# Replacements in a minibinder against ApaG

The target was protein ApaG from *Deinococcus radiodurans*.

Target sequence: MTSSPDITVSVQVHHLPAQSTPQRQLFAYFITIENNTDDSWKLLSRHWTITSGDGQQFTVEGEGVVGEQPLLAPGAQYTYNSFVTVDALPGRMEGHYVMGDAWGQTAQVPIPPFRLDIAPESGERLLN

Starting binder sequence: QNYKEIIKAFKEKYPGYNIDIELSEDREAFYVTLEKDGKIEHAPIPRNHVSDSISDDELLELALGVVEFIIDRLQ

All structures and effects on binding are a prediction model's estimates, presumably reasonable but not measured.

## E41V/N48Y/S51M/I54N

The E41V/N48Y/S51M/I54N variant ranked far lower than the starting binder, which remained the parent sequence. In the binder's loop, Ser51 had hydrogen-bonded to target Thr85, and Ile54 had rested against target Arg24. Disrupting these contacts may have mattered, but the variant could not be placed reliably.

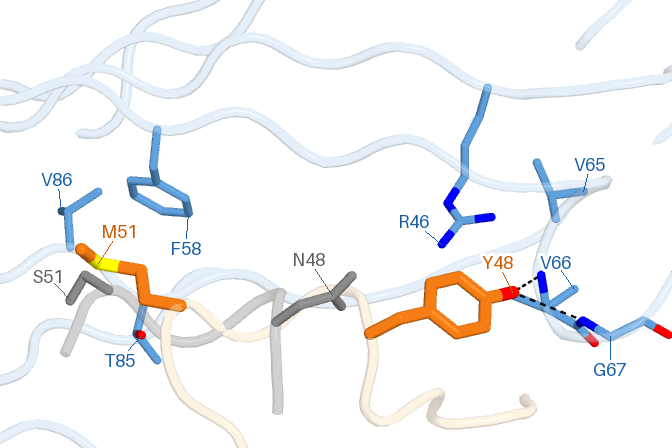
S51M and N48Y near target Arg46, Phe58 and Thr85, with old side chains gray, new ones orange and target residues blue. These views use one predicted model apiece and draw its polar contacts as dashes; the description keeps to bonds found in a majority of the models.

## H49E/D52S/S53P/L62Y

With H49E/D52S/S53P/L62Y, the modelled interface probably deteriorated. Binder Glu49, in the loop, formed a salt bridge with target Arg46 but lost histidine's contacts with target Phe83. On helix 2, binder Tyr62 filled a surface that leucine had only grazed. The losses may have outweighed the gains, and the parent was kept.

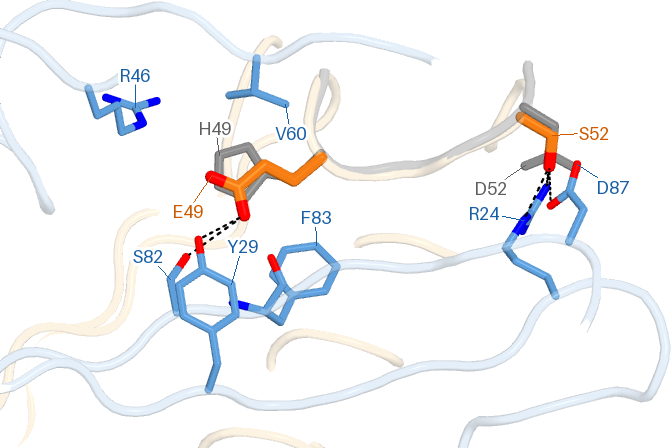
H49E and D52S with target Arg24, Arg46, Phe83 and Asp87.

## R27K/H42P/V50P/R73K

R27K/H42P/V50P/R73K ranked far worse and was discarded. No dependable binding arrangement emerged. Binder His42 and Val50 had made little contact, but proline lacks a backbone hydrogen-bond donor and could have distorted strand 3 or the following loop.

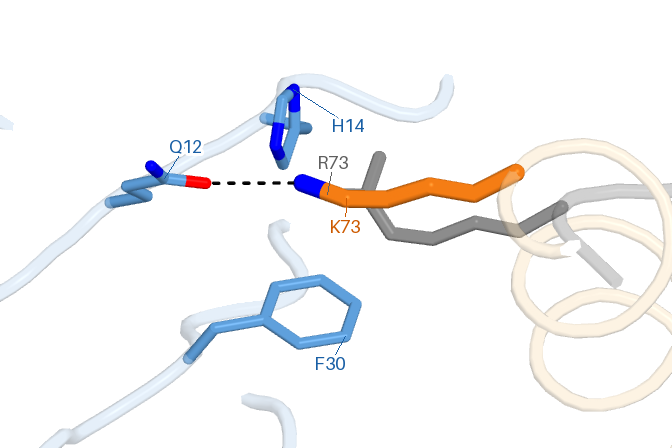
R73K beside target Gln12, His14 and Phe30.

## H42R/A43M/H49Q/G65A

The ranking was essentially unchanged by H42R/A43M/H49Q/G65A, so the parent stayed. Binder Arg42, Met43 and Ala65 engaged target Val66, Asn81 and Gln19, respectively, and binder Gln49 preserved histidine's bonds to the target backbone. Losses, including the salt bridge from binder Asp52 to target Arg24, may have offset the additions.

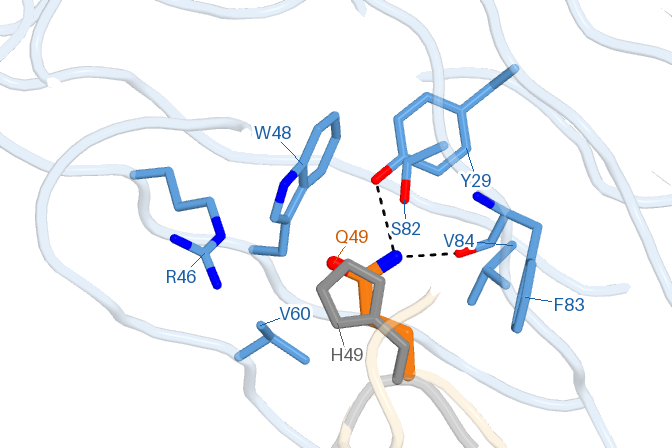
H49Q among target Tyr29, Val60, Phe83 and Val84.

## P44G/P46Y/N48A/H49N

The modelled interface improved greatly with P44G/P46Y/N48A/H49N, which became the parent sequence. Binder Pro44 had leaned on target Val66, whereas Gly44 used its backbone to hydrogen-bond with target Asn81 and Ser82. Removing proline plausibly let strand 3 pair with this target strand.

Binder Tyr46, unlike the proline it replaced, lay against target Arg46 and bonded to the backbone of target Val66. In the binder's loop, Ala48 met target Val60, and Asn49 exchanged histidine's hydrogen bond to target Arg46 for one to target Tyr29. No replacement's contribution was isolated.

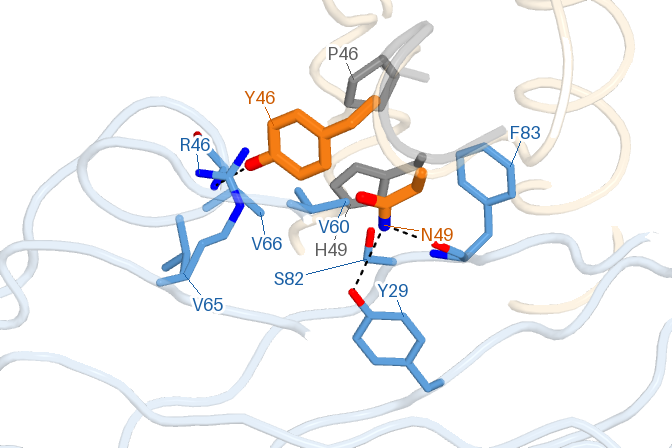
H49N and P46Y with target Tyr29, Arg46, Val66 and Phe83.

## L34I/H42K/G65A

L34I/H42K/G65A ranked slightly higher and was carried forward. Binder Lys42 retained backbone pairing with target Asn81 and added a salt bridge to target Glu68. On helix 2, the methyl group of binder Ala65 reached target Gln19. Either could have helped, while binder position 34 still made no consistent contact.

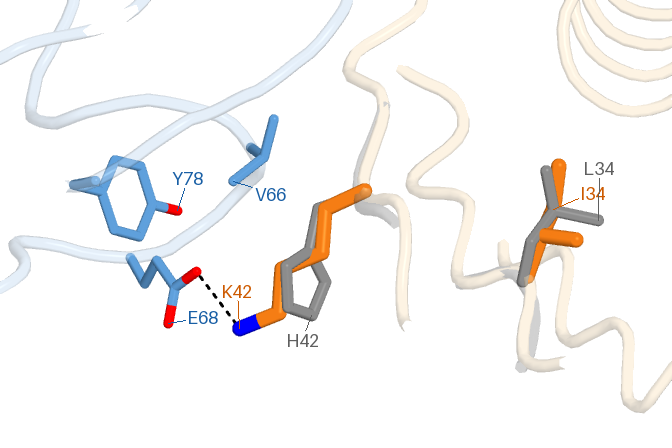
H42K and L34I, shown with target Val66, Glu68 and Tyr78.

## K42R/S51Q/D52Q/R73L

Against the new parent, K42R/S51Q/D52Q/R73L ranked lower. Binder Arg42 kept the charge pair with target Glu68, and both loop glutamines reached target Asp87. However, binder Gln52 lost the salt bridge to target Arg24, and binder Leu73 lacked arginine's contacts with target Phe30 and Asn81, possibly loosening the helix.

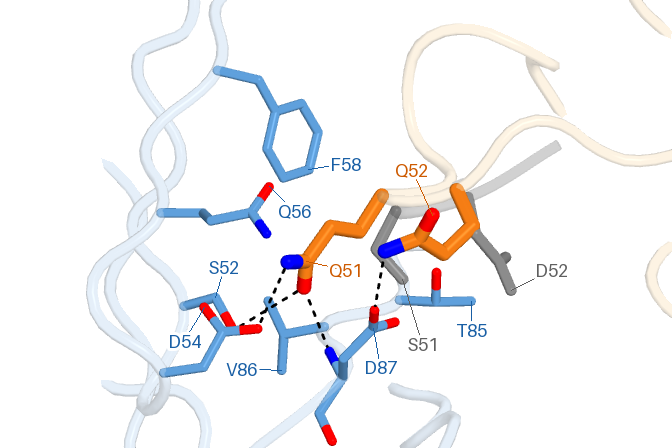
S51Q and D52Q near target Ser52, Asp54, Phe58 and Asp87.

## K42Q/S51L/E58W

A large deterioration of the modelled interface followed K42Q/S51L/E58W. The binder's neutral Gln42 and Trp58 still touched target Glu68 and Arg24, respectively, but could not form salt bridges. Binder Leu51 also lost serine's hydrogen bonds to target Thr85. Together, these polar losses offered a likely explanation.

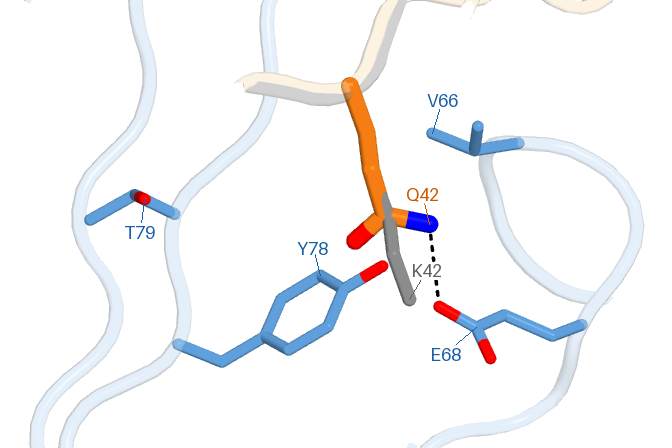
K42Q beside target Val66 and Glu68.

## K42H/Y46E/N49Q

The K42H/Y46E/N49Q variant ranked worse than the parent. Binder Glu46 gained a salt bridge to target Arg46 but gave up tyrosine's bond to target Val66, while binder His42 reduced the salt bridge with target Glu68 to a hydrogen bond. Binder Gln49 kept asparagine's hydrogen bonds, though its length may have disturbed neighbouring loop contacts.

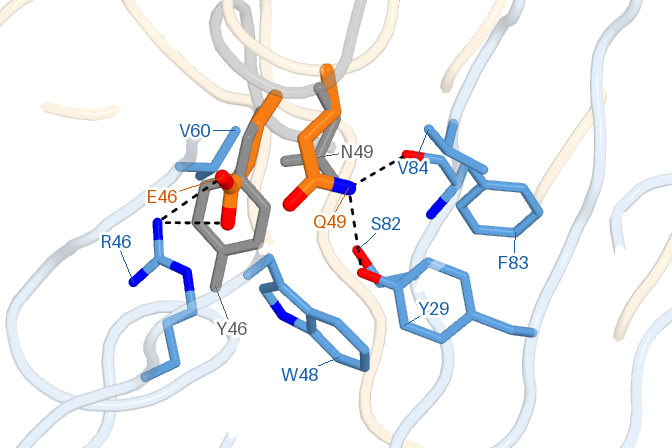
N49Q and Y46E with target Tyr29, Arg46 and Val60.

## G44L/I45K/I54Q

G44L/I45K/I54Q ranked much lower. The model found no trustworthy placement. In the binder, leucine may have crowded the strand pairing at Gly44, and lysine introduced a charge where Ile45 had covered the ring of target Phe83.

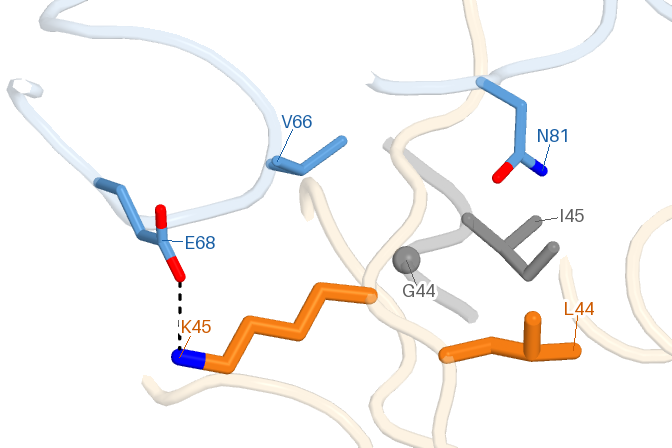
I45K and G44L near target Val66, Glu68 and Asn81, with the old binder overlaid on the new pose.

## G44A/A48E/S51P/F69L

The modelled interface deteriorated with G44A/A48E/S51P/F69L. Binder Ala44 preserved the strand's hydrogen bonds, and binder Glu48 added a salt bridge to target Arg46. The cost may have arisen further along the binder's loop, where Pro51 lost serine's bonds to target Thr85 and Asn49 released target Tyr29.

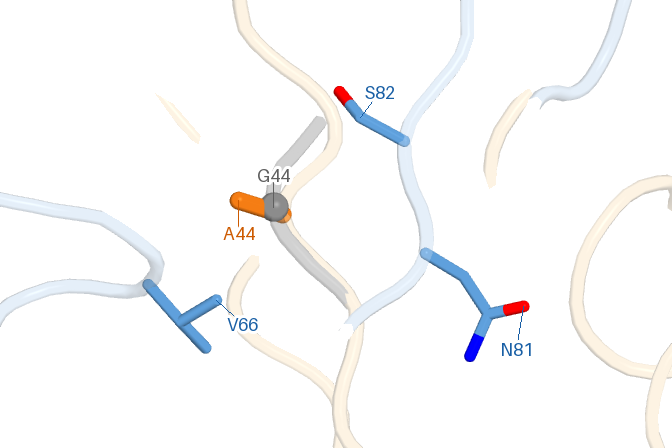
G44A beside target Val66, Asn81 and Ser82.

## K42Q/Y46W/N49I/L59Y

K42Q/Y46W/N49I/L59Y ranked far below the parent. The binder shifted, and its Gln42 lost both the pairing with target Asn81 and the bridge to target Glu68. Binder Trp46 and Ile49 offered only packing where tyrosine and asparagine had hydrogen-bonded, suggesting that hydrophobic bulk was a poor substitute.

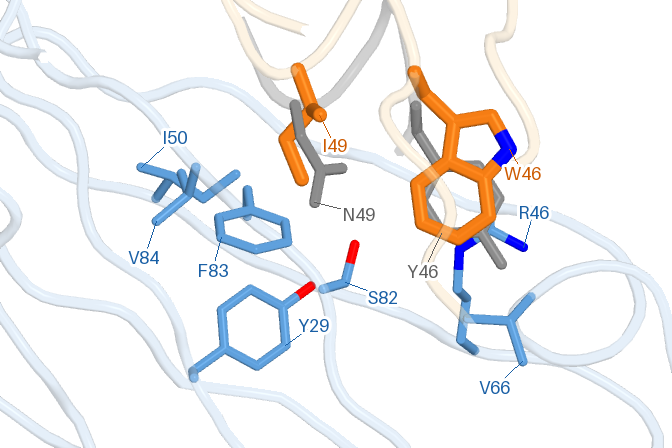
N49I and Y46W with target Arg46, Ile50, Val66 and Val84.

## I40V/S51G/L62Y/F69A

I40V/S51G/L62Y/F69A slightly improved the modelled interface and became the parent sequence. Binder Tyr62 kept leucine's contacts with target Leu26 and Phe83, extended to target Gln19 and hydrogen-bonded to target Arg24. Binder Gly51 and Ala69 surrendered most contacts at their positions, but the backbone of binder Val50 now bonded to target Thr85. Binder Val40 stayed outside the interface. Tyr62 may have compensated for the losses, although it had also appeared in a variant that probably ranked worse.

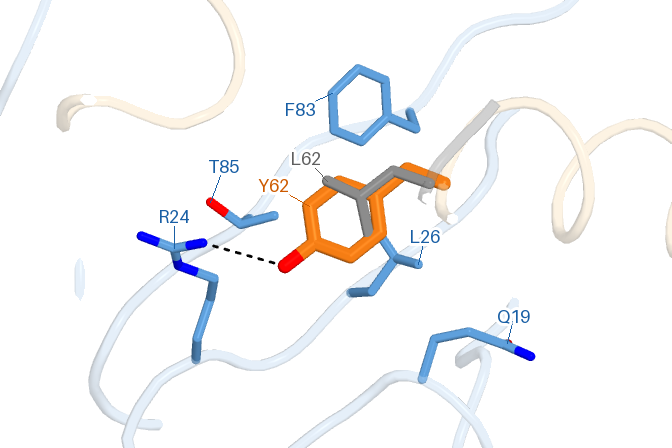
L62Y among target Gln19, Arg24, Leu26 and Phe83.

## G44Y/N49I/Y62M/R73W

With G44Y/N49I/Y62M/R73W, the design ranked far worse. Its position on the target was uncertain. A ring replacing binder Gly44 could have obstructed strand pairing, while the other replacements removed the binder's hydrogen-bonding Asn49, Tyr62 and Arg73 side chains.

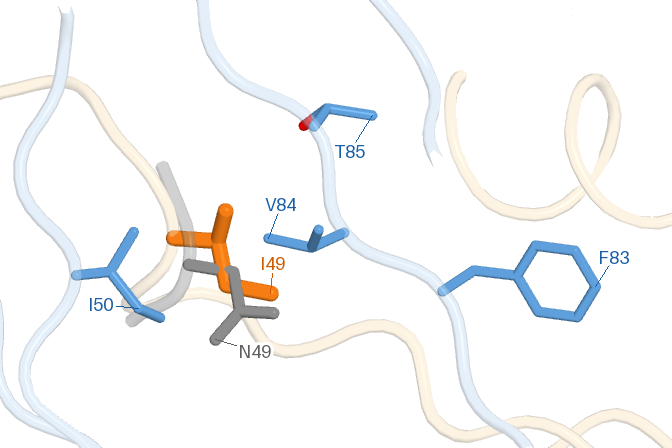
N49I near target Ile50, Phe83 and Val84, with the old binder superimposed on the new pose.

## A43H/G51V/A65H/A69T

The modelled interface deteriorated sharply with A43H/G51V/A65H/A69T. All four larger residues touched the target, and binder His43 hydrogen-bonded to target Asn81. Binder Glu41 and Lys42 each lost a bond to that residue, hinting at crowding, but the contacts did not clearly explain so large a decline.

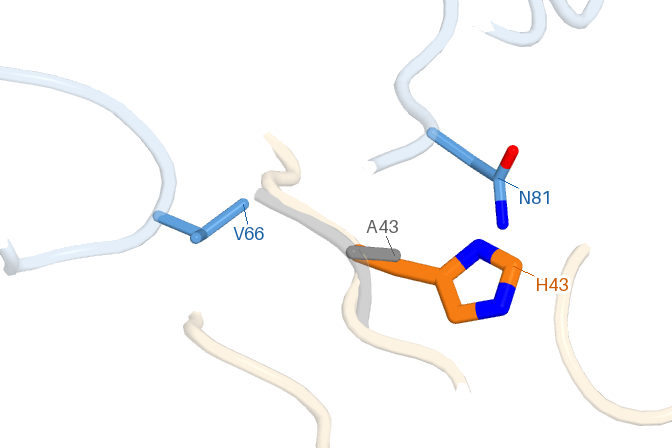
A43H beside target Val66 and Asn81.

## Final design

The best design combined P44G/P46Y/N48A/H49N, L34I/H42K/G65A and I40V/S51G/L62Y/F69A. It ranked far higher than the start, and its interface was predicted with confidence.

Final sequence: QNYKEIIKAFKEKYPGYNIDIELSEDREAFYVTIEKDGKVEKAGIYRANVGDSISDDELLEYALAVVEAIIDRLQ

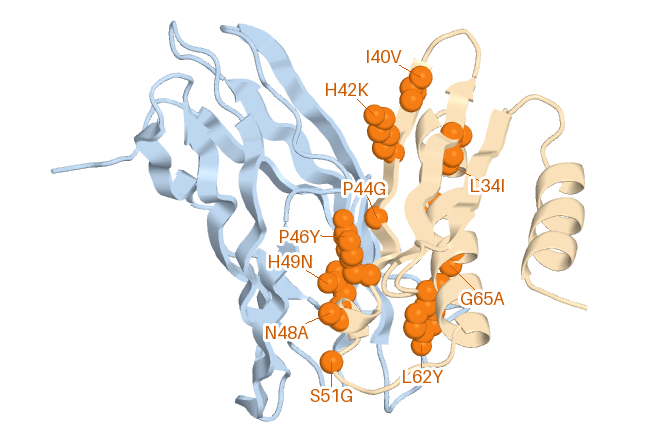
The final complex, with the target pale blue, the binder pale orange and side chains differing from the start as orange spheres.

## What the predictions favored

The predictions favored a binder strand paired with the target around Asn81. On that binder strand, they favored a positive Lys42 facing target Glu68, a minimal Gly44, a hydrophobic Ile45 on target Phe83, and an aromatic, hydrogen-bonding Tyr46 near target Arg46 and Val66.

In the binder's loop, the short, polar Asn49 linked target Tyr29, Ser82, Phe83 and Thr85, with small residues nearby at 48 and 51. On the binder's helix, Tyr62 covered the patch around target Arg24, Ala65 met target Gln19, and Arg73 reached target Phe30 and Asn81.

Binder features to avoid, by these predictions, were proline or bulk at 44, charge at 45, a hydrophobic residue at 49 and anything larger than serine at 51. Because replacements always came in groups, each preference remains an inference.